The target was a SnoaL-like domain protein from Actinomycetota.

Target sequence: MTDQASGLQIDVDNAATVQTFLSSLQDEDYETADRLLADQAEWQNVGFPTVRGRDRIIGMMRRGQGRFRFEVKIHRIAAEGNAVLTERTDALEFGPVRLQFWVCGVFEVHDGRITLWRDYFDMFDFLKATVRGIAATVFPSLRPTM

Starting Fv, numbered sequentially along each chain: VH: QVQLVQSGAEVKKPGSSVKVSCKASGGLIRVMVISWVRQAPGQGLEWMGWIDPYYGKINYAQKFQGRVIITADESSNTAYMELNSLKSEDTAVYYCAKNHIDITGTSRPVKRLYIAIWGQGTMVTVSS VL: DIVLTQTPLSLPVSLGDQASISCRSSQSLLDSSGNTYLHWYLQKPGQSPKLLIYKVSNRASGVPDRFSGSGSGTDFTLKISRVEAEDLGVYFCSQTLDPARITFGAGTKLELK

Predicted complex (target, then binder):
Amino acid sequence: MTDQASGLQIDVDNAATVQTFLSSLQDEDYETADRLLADQAEWQNVGFPTVRGRDRIIGMMRRGQGRFRFEVKIHRIAAEGNAVLTERTDALEFGPVRLQFWVCGVFEVHDGRITLWRDYFDMFDFLKATVRGIAATVFPSLRPTM
Amino acid sequence: QVQLVQSGAEVKKPGSSVKVSCKASGGLIRVMVISWVRQAPGQGLEWMGWIDPYYGKINYAQKFQGRVIITADESSNTAYMELNSLKSEDTAVYYCAKNHIDITGTSRPVKRLYIAIWGQGTMVTVSS
Amino acid sequence: DIVLTQTPLSLPVSLGDQASISCRSSQSLLDSSGNTYLHWYLQKPGQSPKLLIYKVSNRASGVPDRFSGSGSGTDFTLKISRVEAEDLGVYFCSQTLDPARITFGAGTKLELK
């Protein structure tokens, strides 16, 4: 009984770690995000080079502050052991441009810290989102919302 | 989104103690800095202290030093504020609140806080 | 302790009016990194306070652009370009330059004439 209950609590804790991390990025709370990353955490956007290390990941986030904003809506989240899977809509805003697109992400969490953040998104959907985001600067009715 | 849900209203006698709970959802208390702020009826806001469970650090306002105990329980994702030796002037709404942590500076980084998210408040009435 | 003095304490308005609320600090709220730690909160009737503006002029998420903050050093202002019914309540300024001694202004009640 305690072993099964402990496993469910670990799953809940790991899902909450990922939710807290993503929420902290939206809130531009990079200290909270820093507290949730492992020293050697990897940030992978499939198709792009891996960003390795907590300090580099958080440093990129801090340098982007004021230039662009991140928004996230989690549609589904599931944890099994160290793995946390998310289905999301992410938005990136820079100036008048808003890019909004679908993301599936896989996280690994060890000892309450994220060791892996890997996002998958369709490149055609991303290109369409880019075109729409730019077009909406001229045609405001095209601006995407969550 | 982080939400803070506090325990219900309490009526206390002078000289007793009260312990108010503050449960976090949508976030983990182990990485938050939680402030406690009170508001007497018809009055302004008065900061009581904060806890940073990540570093195990607690800071109390001088007025409440010795009477207030702020704790956090990571397993229940709940912060607590206990106020001892209650007096009628302690009648107030007690809020827990999540701080945003702002780290600035180049050679000597400075940690600053500001309250970003508030709980719904807990009315504590002290009467004989 | 850093004292914050708000004026006025009561501000009667009609809907659609421009409103302006002042907060004066007993000492400069500018830190060595160039940041100024003065913030604004709105407490609507029967509700907890909510963050409106942080570090003088930055709107919190979801705060309409009719709210703006300005000021420097010791003198700060919150402006509402067109007051709406949901803007009524008590506005507090707060300073966090000293994280061990967070303080608040006494509040300004924005109310209908």

All structures were modeled, so every effect on binding is a prediction rather than a measurement.

The first design combined VH L28V, D52N, Y54E and I101V. In the starting Fv, VH L28 lay against target A16 and T17, with a backbone hydrogen bond to T20. VH D52 formed a salt bridge with target R35, VH Y54 rested on R35 and hydrogen-bonded to R113, and VH I101 touched target E31. For this binder, the swaps greatly hindered predicted binding. No reliable pose emerged, and the starting Fv remained the incumbent.

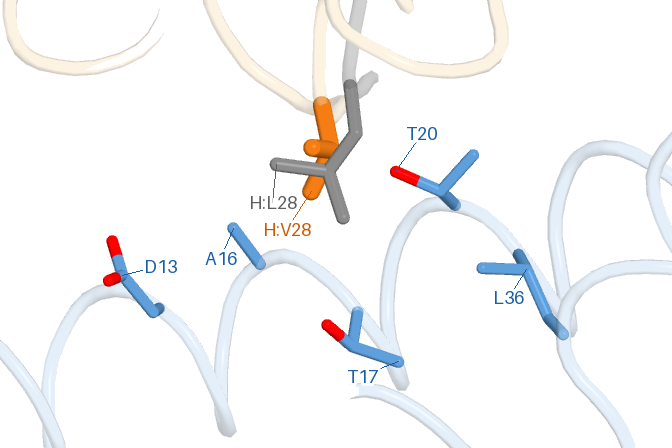
VH L28V near target A16, T17 and T20, with the old side chain gray, the new one orange and target residues blue. Here and below, any dashes link polar atoms that lie close in one sampled model; some don't hold up in repeat predictions, and the text doesn't count them.

VL Y54F removed the hydroxyl from a framework tyrosine that grazed target E28. Predicted affinity improved, and this design became the incumbent. The phenylalanine made no persistent target contact, so the contacts did not explain the gain.

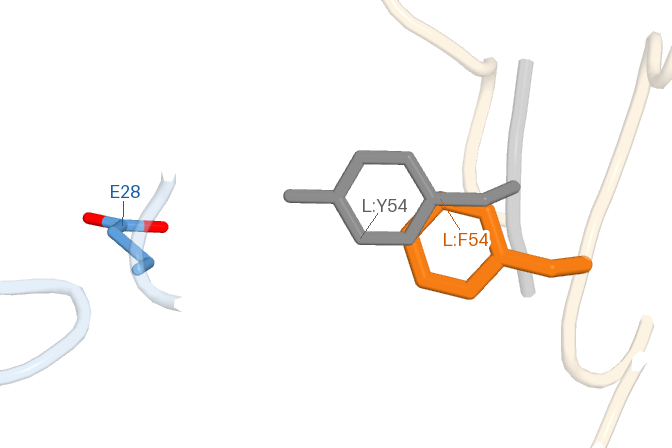
VL Y54F beside target E28.

VH L28Y, M32V, Y54K and Y55G were made together. VH L28 covered target A16, T17 and T20, VH M32 brushed target R35, and both tyrosines lay against R35, with VH Y54 also bonded to R113. The computed verdict was a large loss, with no dependable pose. Removing both rings and placing a lysine near two target arginines may have contributed, but the swaps were not separated.

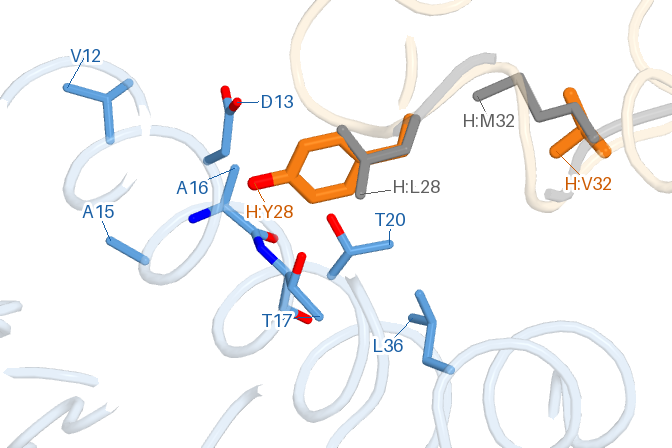
VH L28Y and M32V laid onto the earlier pose, near target A16, T17, T20 and L36.

The next design carried VH L28K, V33L and D52G. These replaced the leucine on target A16, T17 and T20, a valine at the edge of target R35, and the aspartate paired with R35. The combination was a large loss for predicted binding, and the Fv could not be placed with confidence. Glycine could not supply the salt bridge, and lysine probably suited the uncharged helical patch poorly.

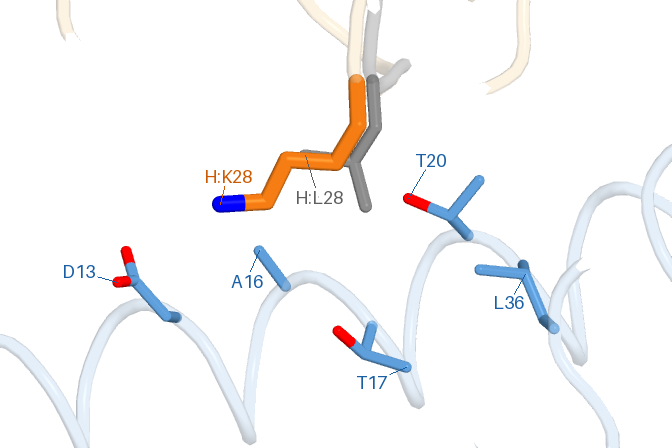
VH L28K laid onto the earlier pose, near target A16, T17 and T20.

VH L28V was then tested alone, shortening the CDR-H1 side chain that spanned target A16, T17 and T20. Due to this swap, the modeled interaction was weakened, and the incumbent stood. Valine touched target A16 and made a backbone hydrogen bond to T20, but no longer packed against either threonine. Leucine's reach and shape appeared to matter beyond its hydrophobicity.

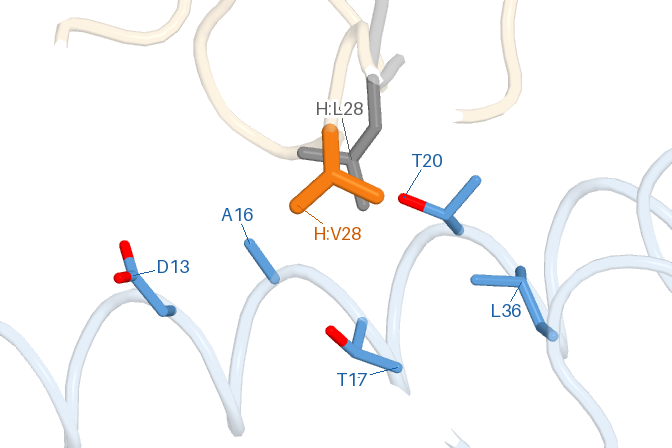
VH L28V against target A16, T17 and T20.

VH Y54L, Y55Q and I101P replaced the two CDR-H2 tyrosines on target R35, the first also bonded to R113, and the CDR-H3 isoleucine on target E31. For this binder, the set hindered predicted binding and was not kept. Leucine stayed on target R35 without the R113 bond, glutamine only skimmed R35, and proline still touched E31. New contacts, including a salt bridge from VH R108 to target D34, apparently did not make up the difference.

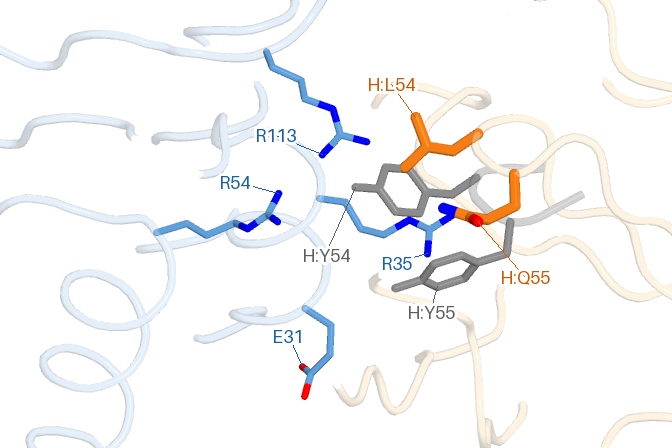
VH Y54L and Y55Q among target E31, R35, R54 and R113.

VH I58K and I103K were combined with VL P99D. Of the original residues, only VH I103 had lasting target contacts, with E31 and R62. Predicted affinity improved, and all three swaps entered the incumbent. VH K103 formed a salt bridge with target E31, while the other two positions stayed out of contact. That charge pairing was a plausible contributor, although it was never isolated.

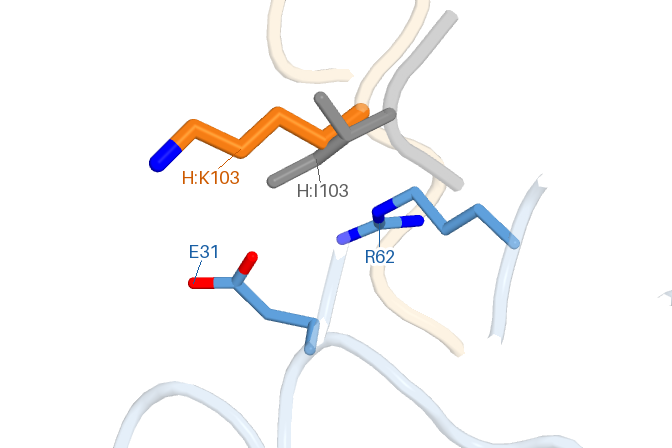
VH I103K beside target E31 and R62.

VH D52T alone exchanged the CDR-H2 partner of target R35 for a neutral residue. The computed verdict was a large loss, and no credible pose remained. Threonine can hydrogen-bond but cannot balance an arginine's charge, which suggested that this salt bridge anchored the complex.

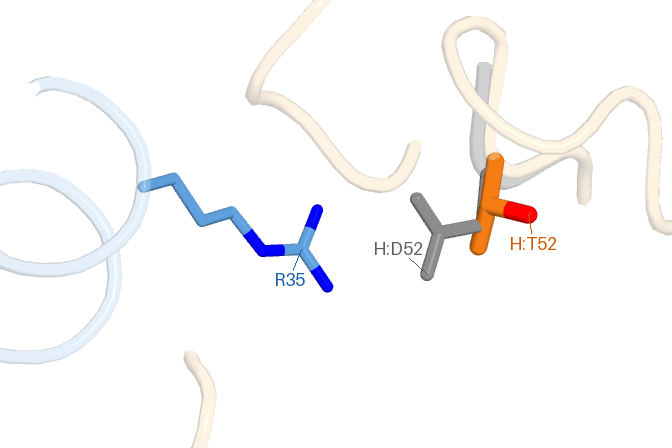
VH D52T laid onto the earlier pose, facing target R35.

Another design joined VH D52T to VH R30K and K98N. VH R30 had hydrogen-bonded to target T17 and the G112 backbone while lying against G112, and VH D52 and K98 had paired with target R35 and D29, respectively. The set was a large loss for predicted binding, again without a reliable pose. Because VH D52T had done as much alone, little could be learned about the other two swaps.

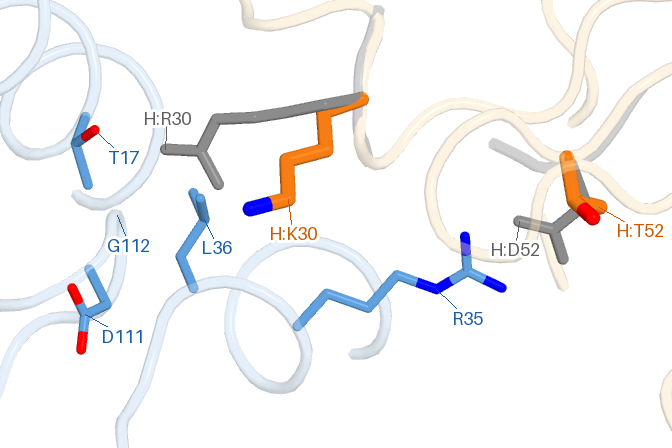
VH R30K and D52T laid onto the earlier pose, near target T17, R35 and G112.

VH L28I, Y54S and Y55V altered the leucine on target A16, T17 and T20, the tyrosine engaging target R35 and R113, and its neighbor, now only lightly touching R35. Due to these swaps, the modeled interaction was severely undermined. Isoleucine packed only on target T17, serine kept R35 but lost R113, and valine made no steady contact. VH R30 also lost its bond to target T17 and sat near the like charge of R113. Isoleucine, branched close to the backbone like valine, seemed to cover the helix less well than leucine.

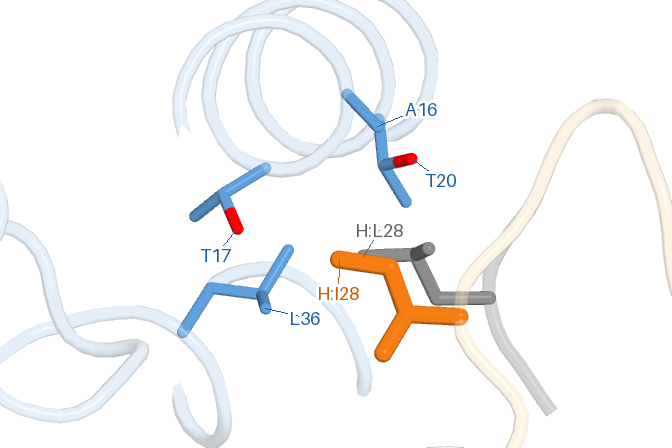
VH L28I near target A16, T17, T20 and L36.

VH G27D, D52Y and Y55F changed a glycine bordering target T20, the aspartate paired with target R35, and the tyrosine grazing R35. For this binder, they greatly hindered predicted binding. The pose became uncertain, as it had whenever VH D52 was replaced, so losing the carboxylate was a likely cause.

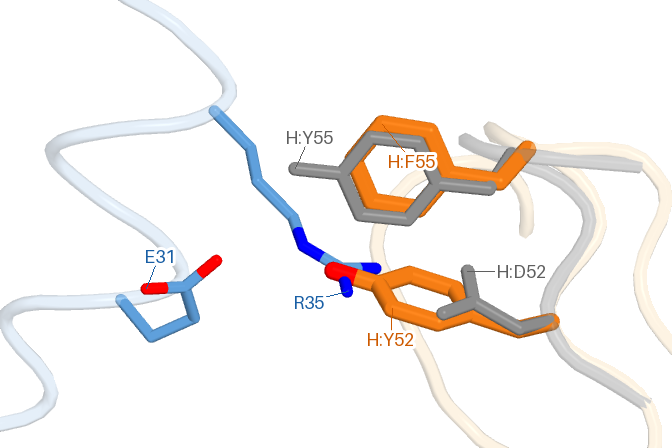
VH Y55F and D52Y laid onto the earlier pose, near target E31 and R35.

VH R30E, Y54N, Y55L and I101V came next. The original residues had contacted target T17 and G112, R35 and R113, R35 marginally, and E31, respectively. Predicted affinity worsened sharply, and no trustworthy pose was found. Glutamate could not donate the arginine's hydrogen bond to the target backbone, and asparagine lacked the tyrosine's broad ring, but neither effect was isolated.

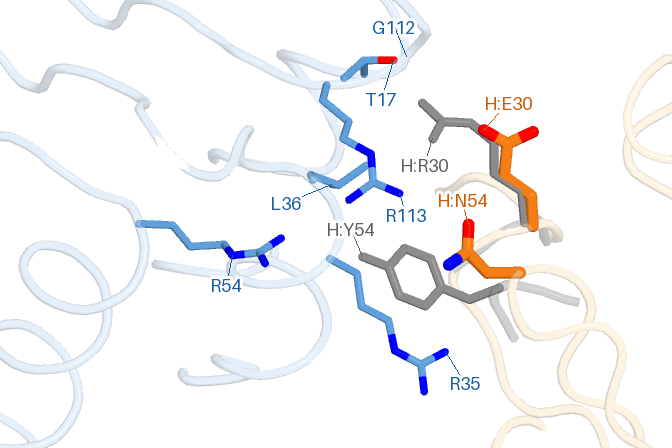
VH Y54N and R30E laid onto the earlier pose, near target T17, R35, G112 and R113.

VH P109E and L113M were combined with VL N35E and L97N, all at positions without steady target contact. The computed verdict was a gain, and the four swaps joined the incumbent. The new residues also stayed clear of the target, but CDR-H3 contacts changed. VH D102 made a backbone hydrogen bond to target R62, and VH T104 bonded to target E31 through backbone and side-chain contacts. VH K111 no longer sat close to the like-charged target R35, and the salt bridge from VH K103 to target E31 disappeared. The benefit was probably indirect, through the way the loop was presented.

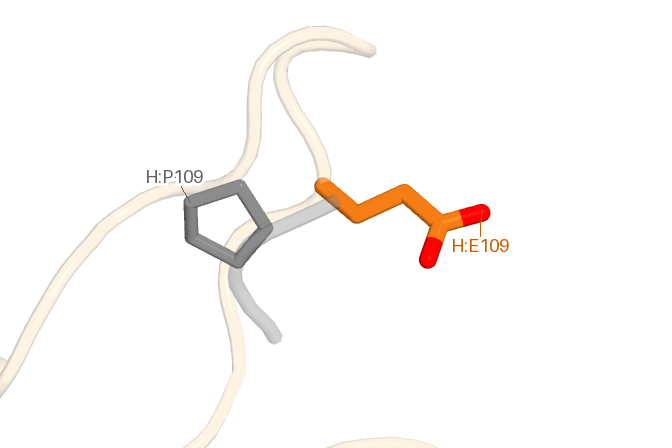
VH P109E, with the old binder laid onto the new pose and no target residue close enough to be drawn.

VH Y54L and K103Y were combined with VL S33D and D98S. VH Y54 had engaged target R35 and R113, VH K103 had rested on target R62, and neither VL residue had a steady contact. The combination was a large loss for predicted binding. Leucine touched both target R35 and R113 without a hydrogen bond, and VH Y103 spread over target E31, D34 and R62. The pose shifted, separating VH L28 from target T17, VH Y55 from R35 and VH K98 from D29. Added CDR-H3 contacts seemed to come at the expense of established ones.

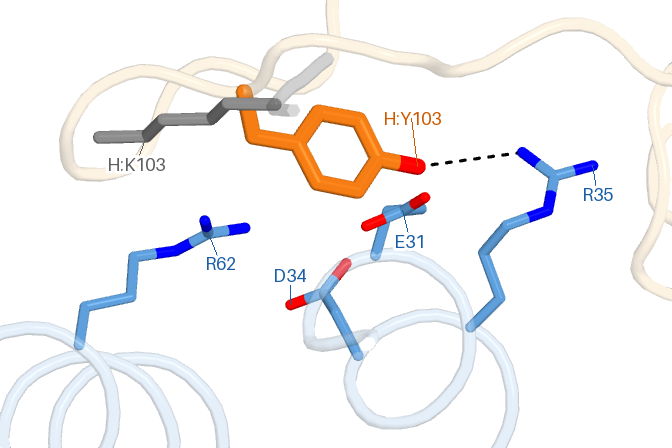
VH K103Y among target E31, D34, R35 and R62.

VH Y54L was then made alone, removing the ring that lay on target R35 and R113 and the hydrogen bond to R113. Due to this swap, the modeled interaction was severely undermined. Leucine retained only target R35, and CDR-H3 lost its R62 contacts and its backbone bond to E31. VH R108 gained salt bridges to target D34 and D55 but approached the like-charged target R54. A flat ring with a polar tip probably suited target R35 and R113 better than an aliphatic group. The penalty exceeded that of the earlier combination with VH Y55Q and I101P, so its size appeared to depend on context.

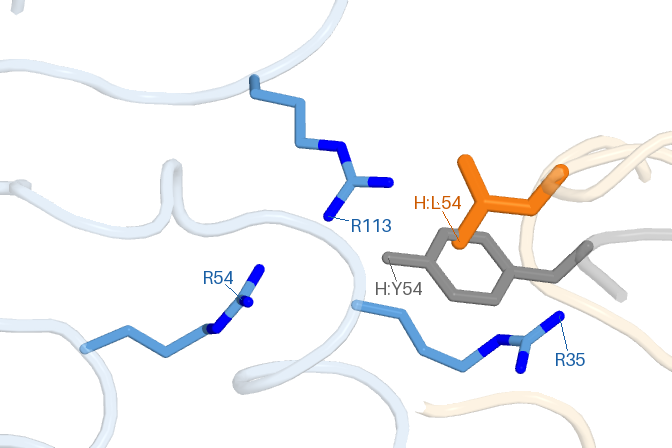
VH Y54L near target R35, R54 and R113.

VH R30T shortened the CDR-H1 residue that linked target T17 to the G112 loop. For this binder, the swap greatly hindered predicted binding. Threonine made no lasting contact, and the bonds from VH D102 to target R62 and VH T104 to target E31 vanished, although VH L28 and K103 gained backbone bonds. Arginine's length and multiple hydrogen-bond donors were probably needed to span this site.

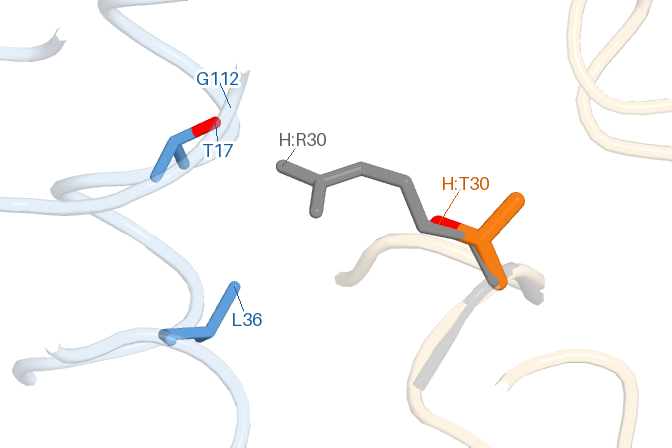
VH R30T near target T17, L36 and G112.

VH Y54E, K103Y and T104W replaced the tyrosine on target R35 and R113, the lysine on target R62, and the threonine bonded to target E31. Predicted affinity worsened sharply, and the incumbent was retained. VH E54 formed a salt bridge with target R113 but left R35. VH Y103 lay on target E31 and D34 and bonded to R35, whereas VH W104 made no steady contact and VH D102 lost target R62. The new contacts apparently could not offset the lost packing and hydrogen bonds.

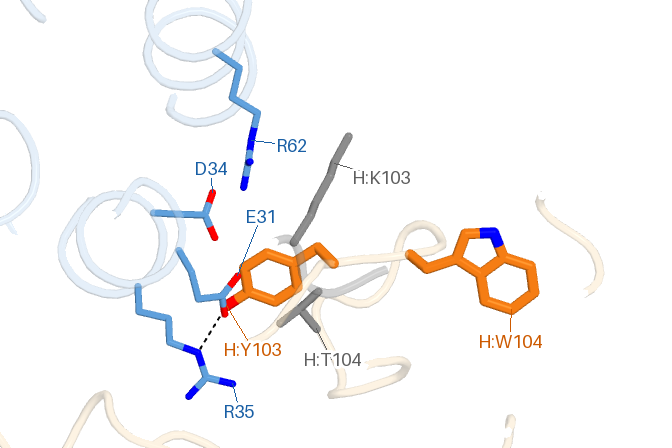
VH K103Y and T104W near target E31, D34, R35 and R62.

The best design carried VH I58K, I103K, P109E and L113M with VL N35E, Y54F, L97N and P99D. Its predicted binding was far better than that of the starting Fv, and its interface was modeled with confidence.

Best Fv: VH: QVQLVQSGAEVKKPGSSVKVSCKASGGLIRVMVISWVRQAPGQGLEWMGWIDPYYGKKNYAQKFQGRVIITADESSNTAYMELNSLKSEDTAVYYCAKNHIDKTGTSREVKRMYIAIWGQGTMVTVSS VL: DIVLTQTPLSLPVSLGDQASISCRSSQSLLDSSGETYLHWYLQKPGQSPKLLIFKVSNRASGVPDRFSGSGSGTDFTLKISRVEAEDLGVYFCSQTNDDARITFGAGTKLELK

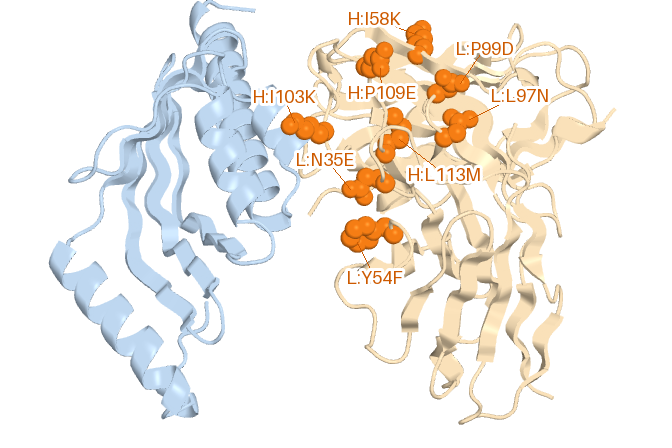
The final complex, with the target pale blue, the binder pale orange and side chains that differ from the start as orange spheres.

Overall, the predictions favored a binder that gave target R35 a carboxylate at VH 52 and a tyrosine at VH 54 that also bonded to target R113. They favored leucine at VH 28 across target A16, T17 and T20, and arginine at VH 30 linking target T17 to G112. Each of these positions lost predicted binding when changed alone. Supporting contacts, not tested singly, came from VH V31 on target R35 and L36, VH Y55 on R35, VH K98 paired with D29, VH I101 and T104 on E31, and VH D102 and K103 at R62. The predictions argued against neutralizing VH D52, shortening VH L28 or R30, or removing the VH Y54 ring, even when new salt bridges appeared. Gains came with those four residues intact and swaps made at or beyond the rim of the interface.